A phenylalanine on a short helix, just past a Cys-Pro-Phe-Cys motif's proline, formed the hub of the binding site on the target, a GST N-terminal domain-containing protein from Gammaproteobacteria. The binder was a 71-residue helical miniprotein. Every structure and binding effect described here was computed, and none was measured.

Target sequence: MLHWLTSLISKPLRRDPARQRQVDQETSRLALYQFPLCPFCIKVNRVIRKLNLKIEQRNAASDPNWADELQQLGGKLQTPCLKIEQKDGDRWLYESDDIIRYLRQRFATSRDLSKDHIA

Starting binder: QHRSRSLSAEEIIELFRKAAASKSRSSRRDYHEATEAFINYIRENGPDSEDARRIRRAYLIANIIMLLLLD

Structure prediction before any mutation:
């Protein structure tokens, strides 16, 4: 809870508008399957906010269609899971730490990270 | 009874309690097992039974405890 309050006052990563538009195009191909209030989902969503990303949220606890898709196509009914649309099929990335590593590798440069305070 | 069916409400509640009580890697596995079992319980029994509400309470308590530990 206290960590949530401090994350609300830290500002998200800023990009020039053209790069942010490119990032938003790329994140439009991502969806996060999540359970609200799940600690691991909250952890991922903190990073999404910090990196200034727009990623569709799919509530698998309240929507049986998302739960069924997660189970049948993803392979297990576990959240968080990041669905990554690709030309040769969708990738289903489980585990909050792996999702966070993926998002940082793809959407944060080392220069941008050196300008942000350690959270 | 074949174990591939749903866990009982008491078994699911215990899994959430174990997950919240431990600070090890088994805590994450217990939590994920519990949440999968909870959703399957809802799919088989509906969300509004007394036992479903008991499981949901255990789920919410576990979330609060684990969220405080993440901080």
């Amino acid at each position: 809870m206290l960590h949530w309050l401090t994350s609300l006052i830290s500002k998200p990563l800023r990009r020039d508008p053209a790069r942010q538009r490119q990032v938003d195009q790329e994140t439009s191909r991502l969806a996060l399957y999540q359970f609200p209030l799940c600690p691991f989902c909250i952890k991922v969503n903190r990073v999404i906010r910090k990196l200034n990303l727009k990623i569709e949220q799919r509530n698998a606890a309240s929507d049986p269609n998302w739960a069924d898709e997660l189970q049948q196509l993803g392979g297990k009914l576990q959240t968080p899971c990041l669905k990554i649309e690709q030309k040769d099929g969708d990738r289903w990335l489980y585990e909050s730490d792996d999702i966070i590593r993926y998002l940082r590798q793809r959407f944060a440069t080392s220069r941008d990270l050196s300008k942000d305070h350690i959270a | 009874q074949h174990r591939s069916r749903s866990l009982s409400a008491e078994e699911i509640i215990e899994l959430f309690r174990k997950a919240a009580a431990s600070k090890s890697r088994s805590s994450r596995r217990d939590y994920h097992e519990a949440t999968e079992a909870f959703i399957n319980y809802i799919r088989e029994n509906g969300p509004d039974s007394e036992d479903a509400r008991r499981i949901r309470r255990a789920y919410l308590i576990a979330n609060i405890i684990m969220l405080l530990l993440l901080d």

This phenylalanine, target F40, and its neighbor P39 lay against binder helices 2 and 3. Helix 2 also reached the target loop residues F35 and L77 and formed salt bridges with target E95 and D68. All mutations below were in the binder.

The first candidate combined Y59S, M66R, L68I and L70K in helix 3. Y59 had hydrogen-bonded to the backbone of target P36, M66 and L70 had rested on the P39/F40 patch, and L68 had grazed target M1. Predicted affinity fell sharply. Only R66 kept its contacts, suggesting a cost for losing the hydrogen bond, placing charges by a hydrophobic patch, or both.

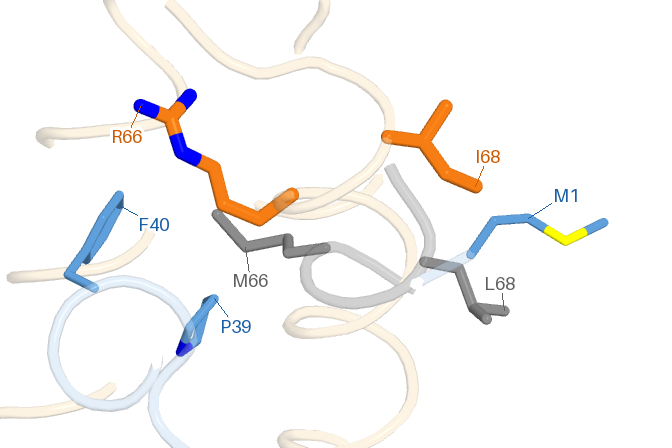
Binder mutations M66R and L68I near target M1, P39 and F40, with old side chains gray, new ones orange and target residues blue. Here and below, any dashes link polar atoms that lie close in one sampled model; the text goes by what most predictions agree on, which may be fewer bonds.

R28K, M66I and D71Q came next. R28 had touched target F40 and paired with E95 while lying near the like-charged K43; M66 had covered P39 and F40, and D71 had brushed the target's N-terminus. Predicted binding improved, making this the best design so far. K28 kept both favorable contacts without approaching target K43, I66 held the patch, and binder L70 now reached F40. Less repulsion and closer packing may both have helped.

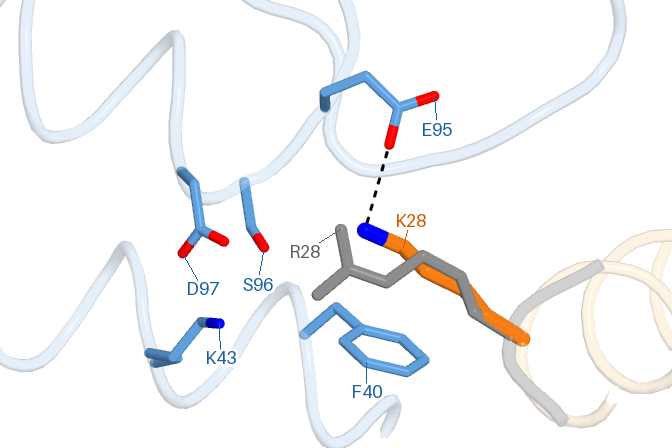
R28K beside target F40, K43 and E95.

On that background, E36D, L67I and L68Y altered residues that touched target L77, target P39 and I42, and nothing steadily, respectively. This candidate was expected to be a much weaker binder. D36 hardly reached L77 and I67 lost I42, so both probably fell short of their partners.

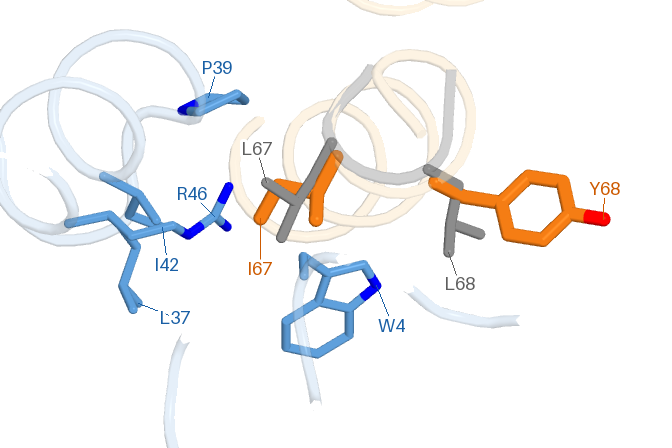
L67I and L68Y near target P39 and I42.

Another candidate carried E36Y, R43N, N63E and Q71S. E36 had lain on target L77, R43 had paired with D68, N63 had hydrogen-bonded to the L37 backbone, and Q71 had been free. Predicted affinity decreased greatly, and the binder could not be placed reliably. Removing two polar anchors together was a possible cause.

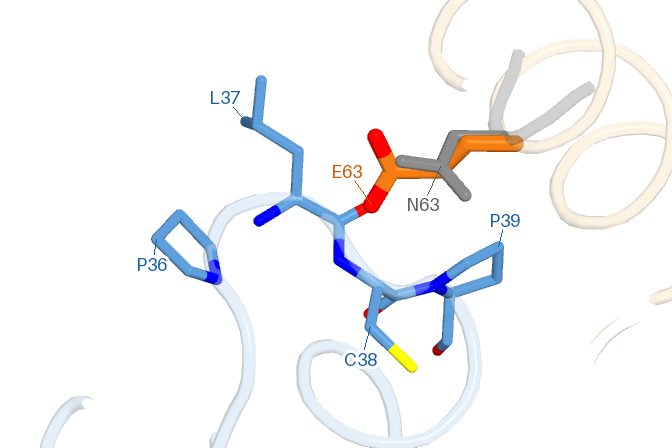
N63E near target L37 and P39, overlaid on the earlier design's pose.

I39M, N63S, L67E and L70Y changed the residue covering target F35, A61 and L77, along with three that touched target P39. Predicted binding was essentially unchanged. The helix 3 replacements all left P39, but M39 extended to target A67 and Q78, and binder R56 bonded to the A61 backbone. Gains may have offset losses.

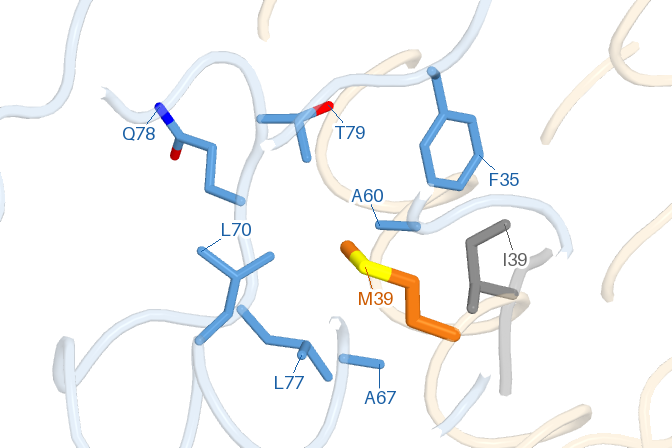
I39M among target F35, A67, L77 and Q78.

Y59R, L60V and L70R replaced the hydrogen-bond partner of target P36, a marginal contact with L37, and a leucine covering P39 and F40. A large drop in predicted affinity followed. R59 preserved the hydrogen bond, but R70 only skimmed target F40 and binder I66 lost it, which pointed to weaker hydrophobic packing.

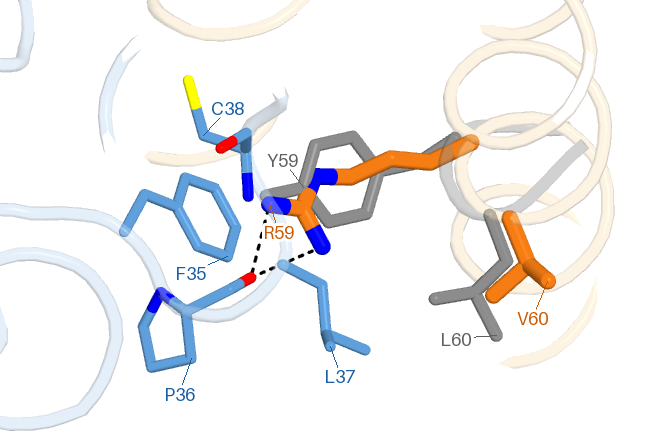
Y59R and L60V beside target F35, P36 and L37.

E36D and I39V, at residues facing target L77, were combined with Y59I and N63Q, at the residues bonded to the target's P36–L37 backbone. Predicted binding was severely reduced, with no dependable binding mode. Isoleucine cannot make a side-chain hydrogen bond and glutamine is longer than asparagine, so both links may have suffered.

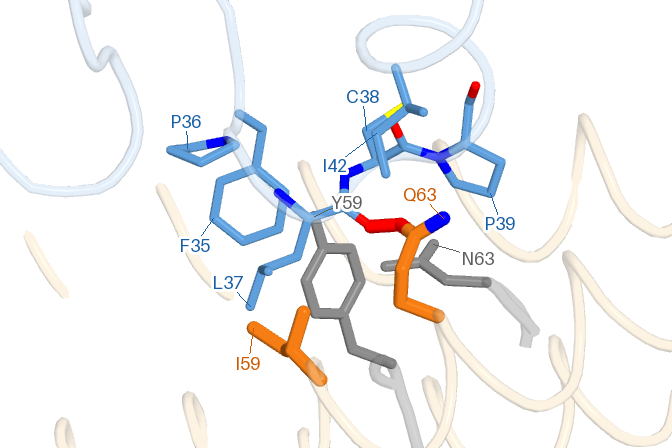
N63Q and Y59I along target P36, L37 and P39.

I39V was also paired with I66Y and L67K. I39 had touched target F35, A61 and L77, I66 had touched P39 and F40, and L67 had touched P39 and I42. Predicted affinity fell steeply. V39 gave up A61, Y66 left P39, and K67 retained only a glancing contact there. Uncovering the target proline was a plausible cost.

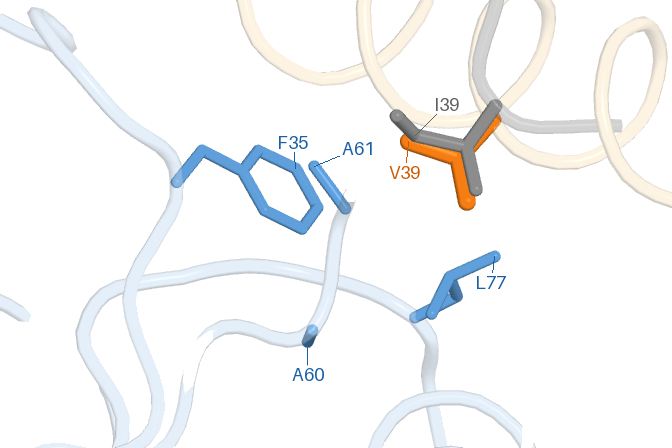
I39V near target F35, A61 and L77.

The next set was K28Y, Y31M, T35Y and Q71Y. K28 had paired with target E95, Y31 had spanned C38 to F40, T35 had met F35, and Q71 had no stable partner. The candidate was predicted to bind far more weakly, and its placement was uncertain. A missing salt bridge, a missing ring at 31 or crowding at 35 could each have contributed.

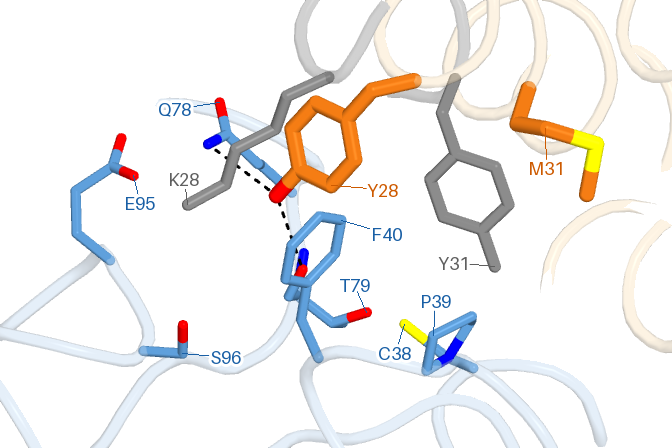
K28Y and Y31M near target C38, P39, F40 and E95.

T35A, E36A, I39V and N40L reworked helix 2. T35 and I39 had touched target F35, E36 and I39 had touched L77, and N40 had only brushed it. Predicted affinity rose, and all four were carried into the new best design so far. A35 and V39 stayed on F35, while A36 and L40 shared L77. A compact, nonpolar face probably suited these hydrophobic residues, although no single mutation could be credited.

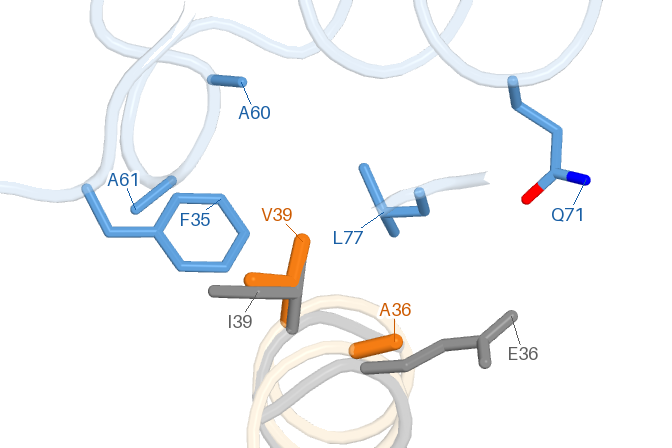
I39V and E36A facing target F35, A61 and L77.

Y31H, A35I and A36N then replaced residues lying on target C38 and F40, F35, and L77, respectively. Predicted binding was greatly reduced, and no reliable complex emerged. Added polarity at 31 and 36, or bulk at 35, may have disrupted the fit.

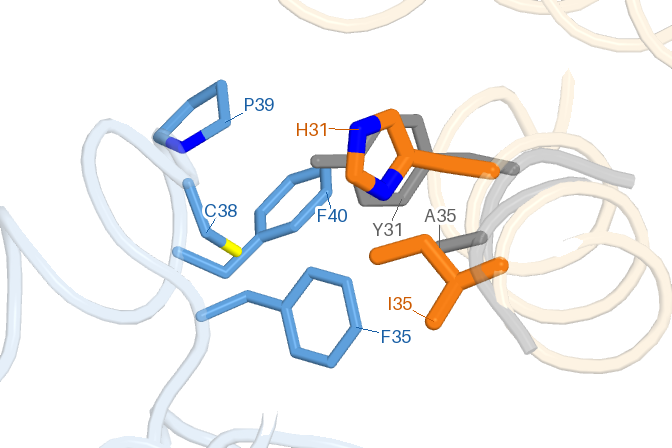
Y31H and A35I near target F35, C38 and F40.

R5E and E33I, both outside the interface, accompanied N63S, whose asparagine had bonded to the target L37 backbone and touched P39. Predicted affinity held about level. S63 made only faint contacts, so this hydrogen bond appeared dispensable, consistent with the earlier N63S candidate.

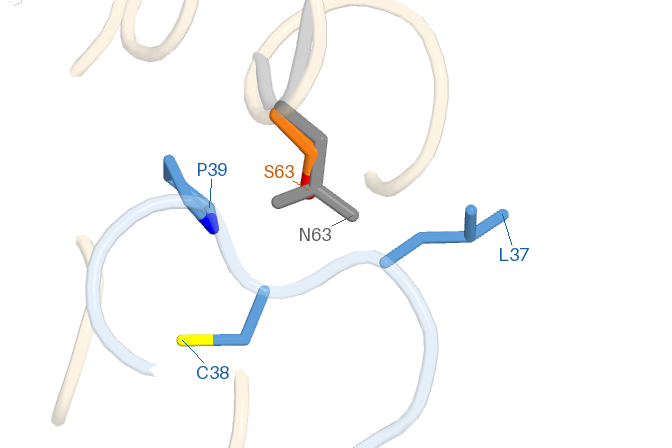
N63S beside target L37, C38 and P39.

In H32Q, A35W, I66M and L67W, the old residues had touched target F40 and Q78, F35, P39 and F40, and P39 and I42, respectively. Predicted affinity decreased markedly. W35 reached widely across the target loops, but Q32 and M66 lost F40, W67 made little contact, and binder Y59 lost its hydrogen bond. The tryptophans may have pushed their neighbors out of position.

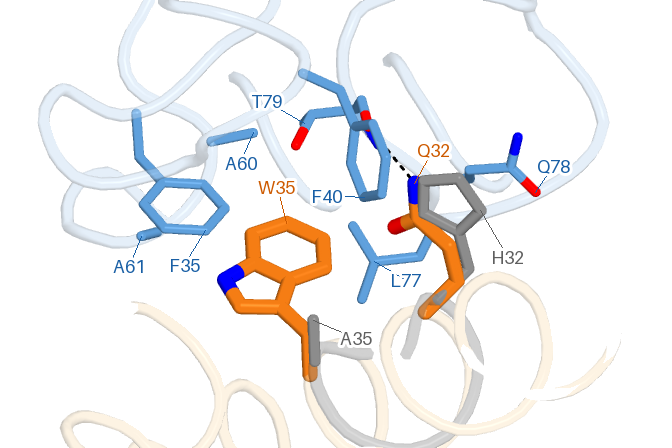
A35W and H32Q among target F35, F40, L77, Q78 and T79.

K18L, S27M, A34G and I42A changed binder residues without lasting target contacts. Predicted binding stayed much the same. M27 reached target F40 while binder K28 lost its salt bridge to E95, perhaps an even trade.

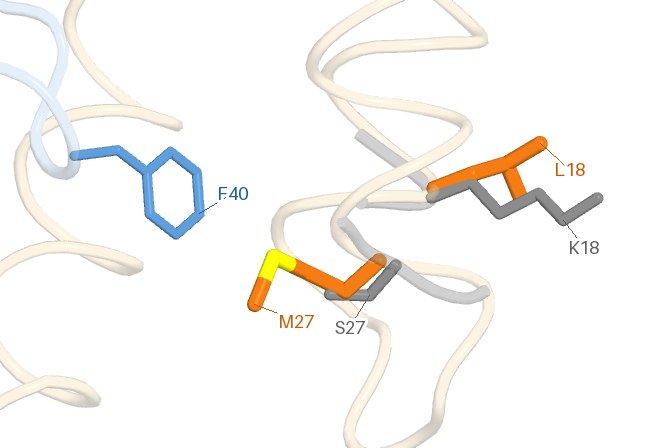
S27M and K18L shown with target F40.

K28E, A35L and L40Y altered the partners of target E95, F35 and L77. The result was expected to be a far weaker binder. E28 hydrogen-bonded to target S96 but sat near the like-charged E95, and neither Y40 nor A36 held target L77. Repulsion and lost packing were the likely reasons.

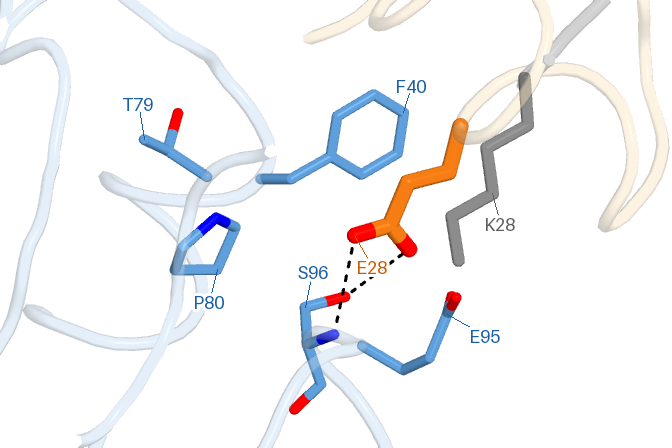
K28E beside target F40, E95 and S96.

R43W, L60F, N63Y and L67E replaced the salt-bridge partner of target D68, two residues beside target L37, and the leucine on P39 and I42. Predicted affinity fell heavily, and the binder's position was unresolved. The missing charge pair or the added aromatic bulk may have been responsible.

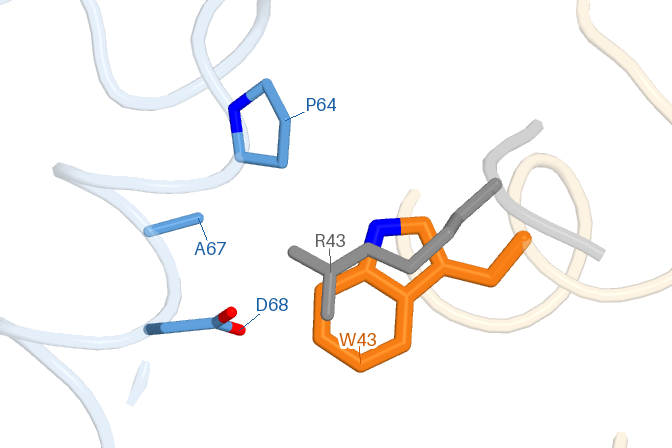
R43W near target P64, A67 and D68, overlaid on the earlier design's pose.

The best design overall carried R28K, T35A, E36A, I39V, N40L, M66I and D71Q. Its interface was modelled with confidence, and it was expected to be a much stronger binder than the start.

Final binder: QHRSRSLSAEEIIELFRKAAASKSRSSKRDYHEAAAAFVLYIRENGPDSEDARRIRRAYLIANIIILLLLQ

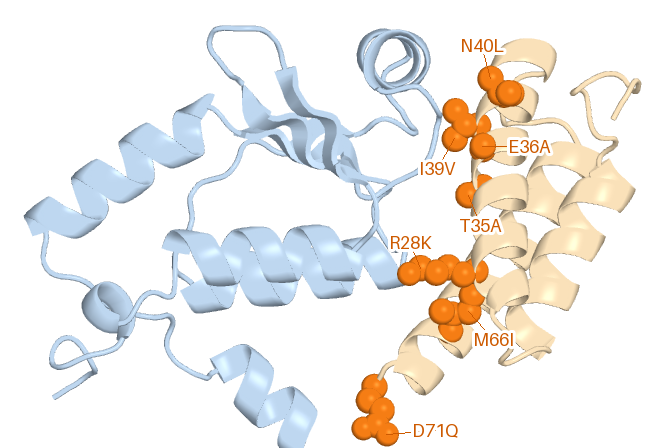
The final complex, with the target pale blue, the binder pale orange and side chains that differ from the start as orange spheres.

The predictions favored covering target P39 and F40 with binder Y31, H32 and the aliphatic I66, L67 and L70. Against target F35 and L77, they favored small residues at 35 and 36, with valine at 39 and leucine at 40. Positive charges at 28 and 43 complemented target E95 and D68, and Y59 bonded to the target backbone, while 63 accepted asparagine or serine. Because mutations came in groups, the warnings are tentative: the predictions disfavored large residues at 35 or 63, a negative charge at 28, positive charges at 66, 67 or 70, and replacing Y31, R43 or Y59.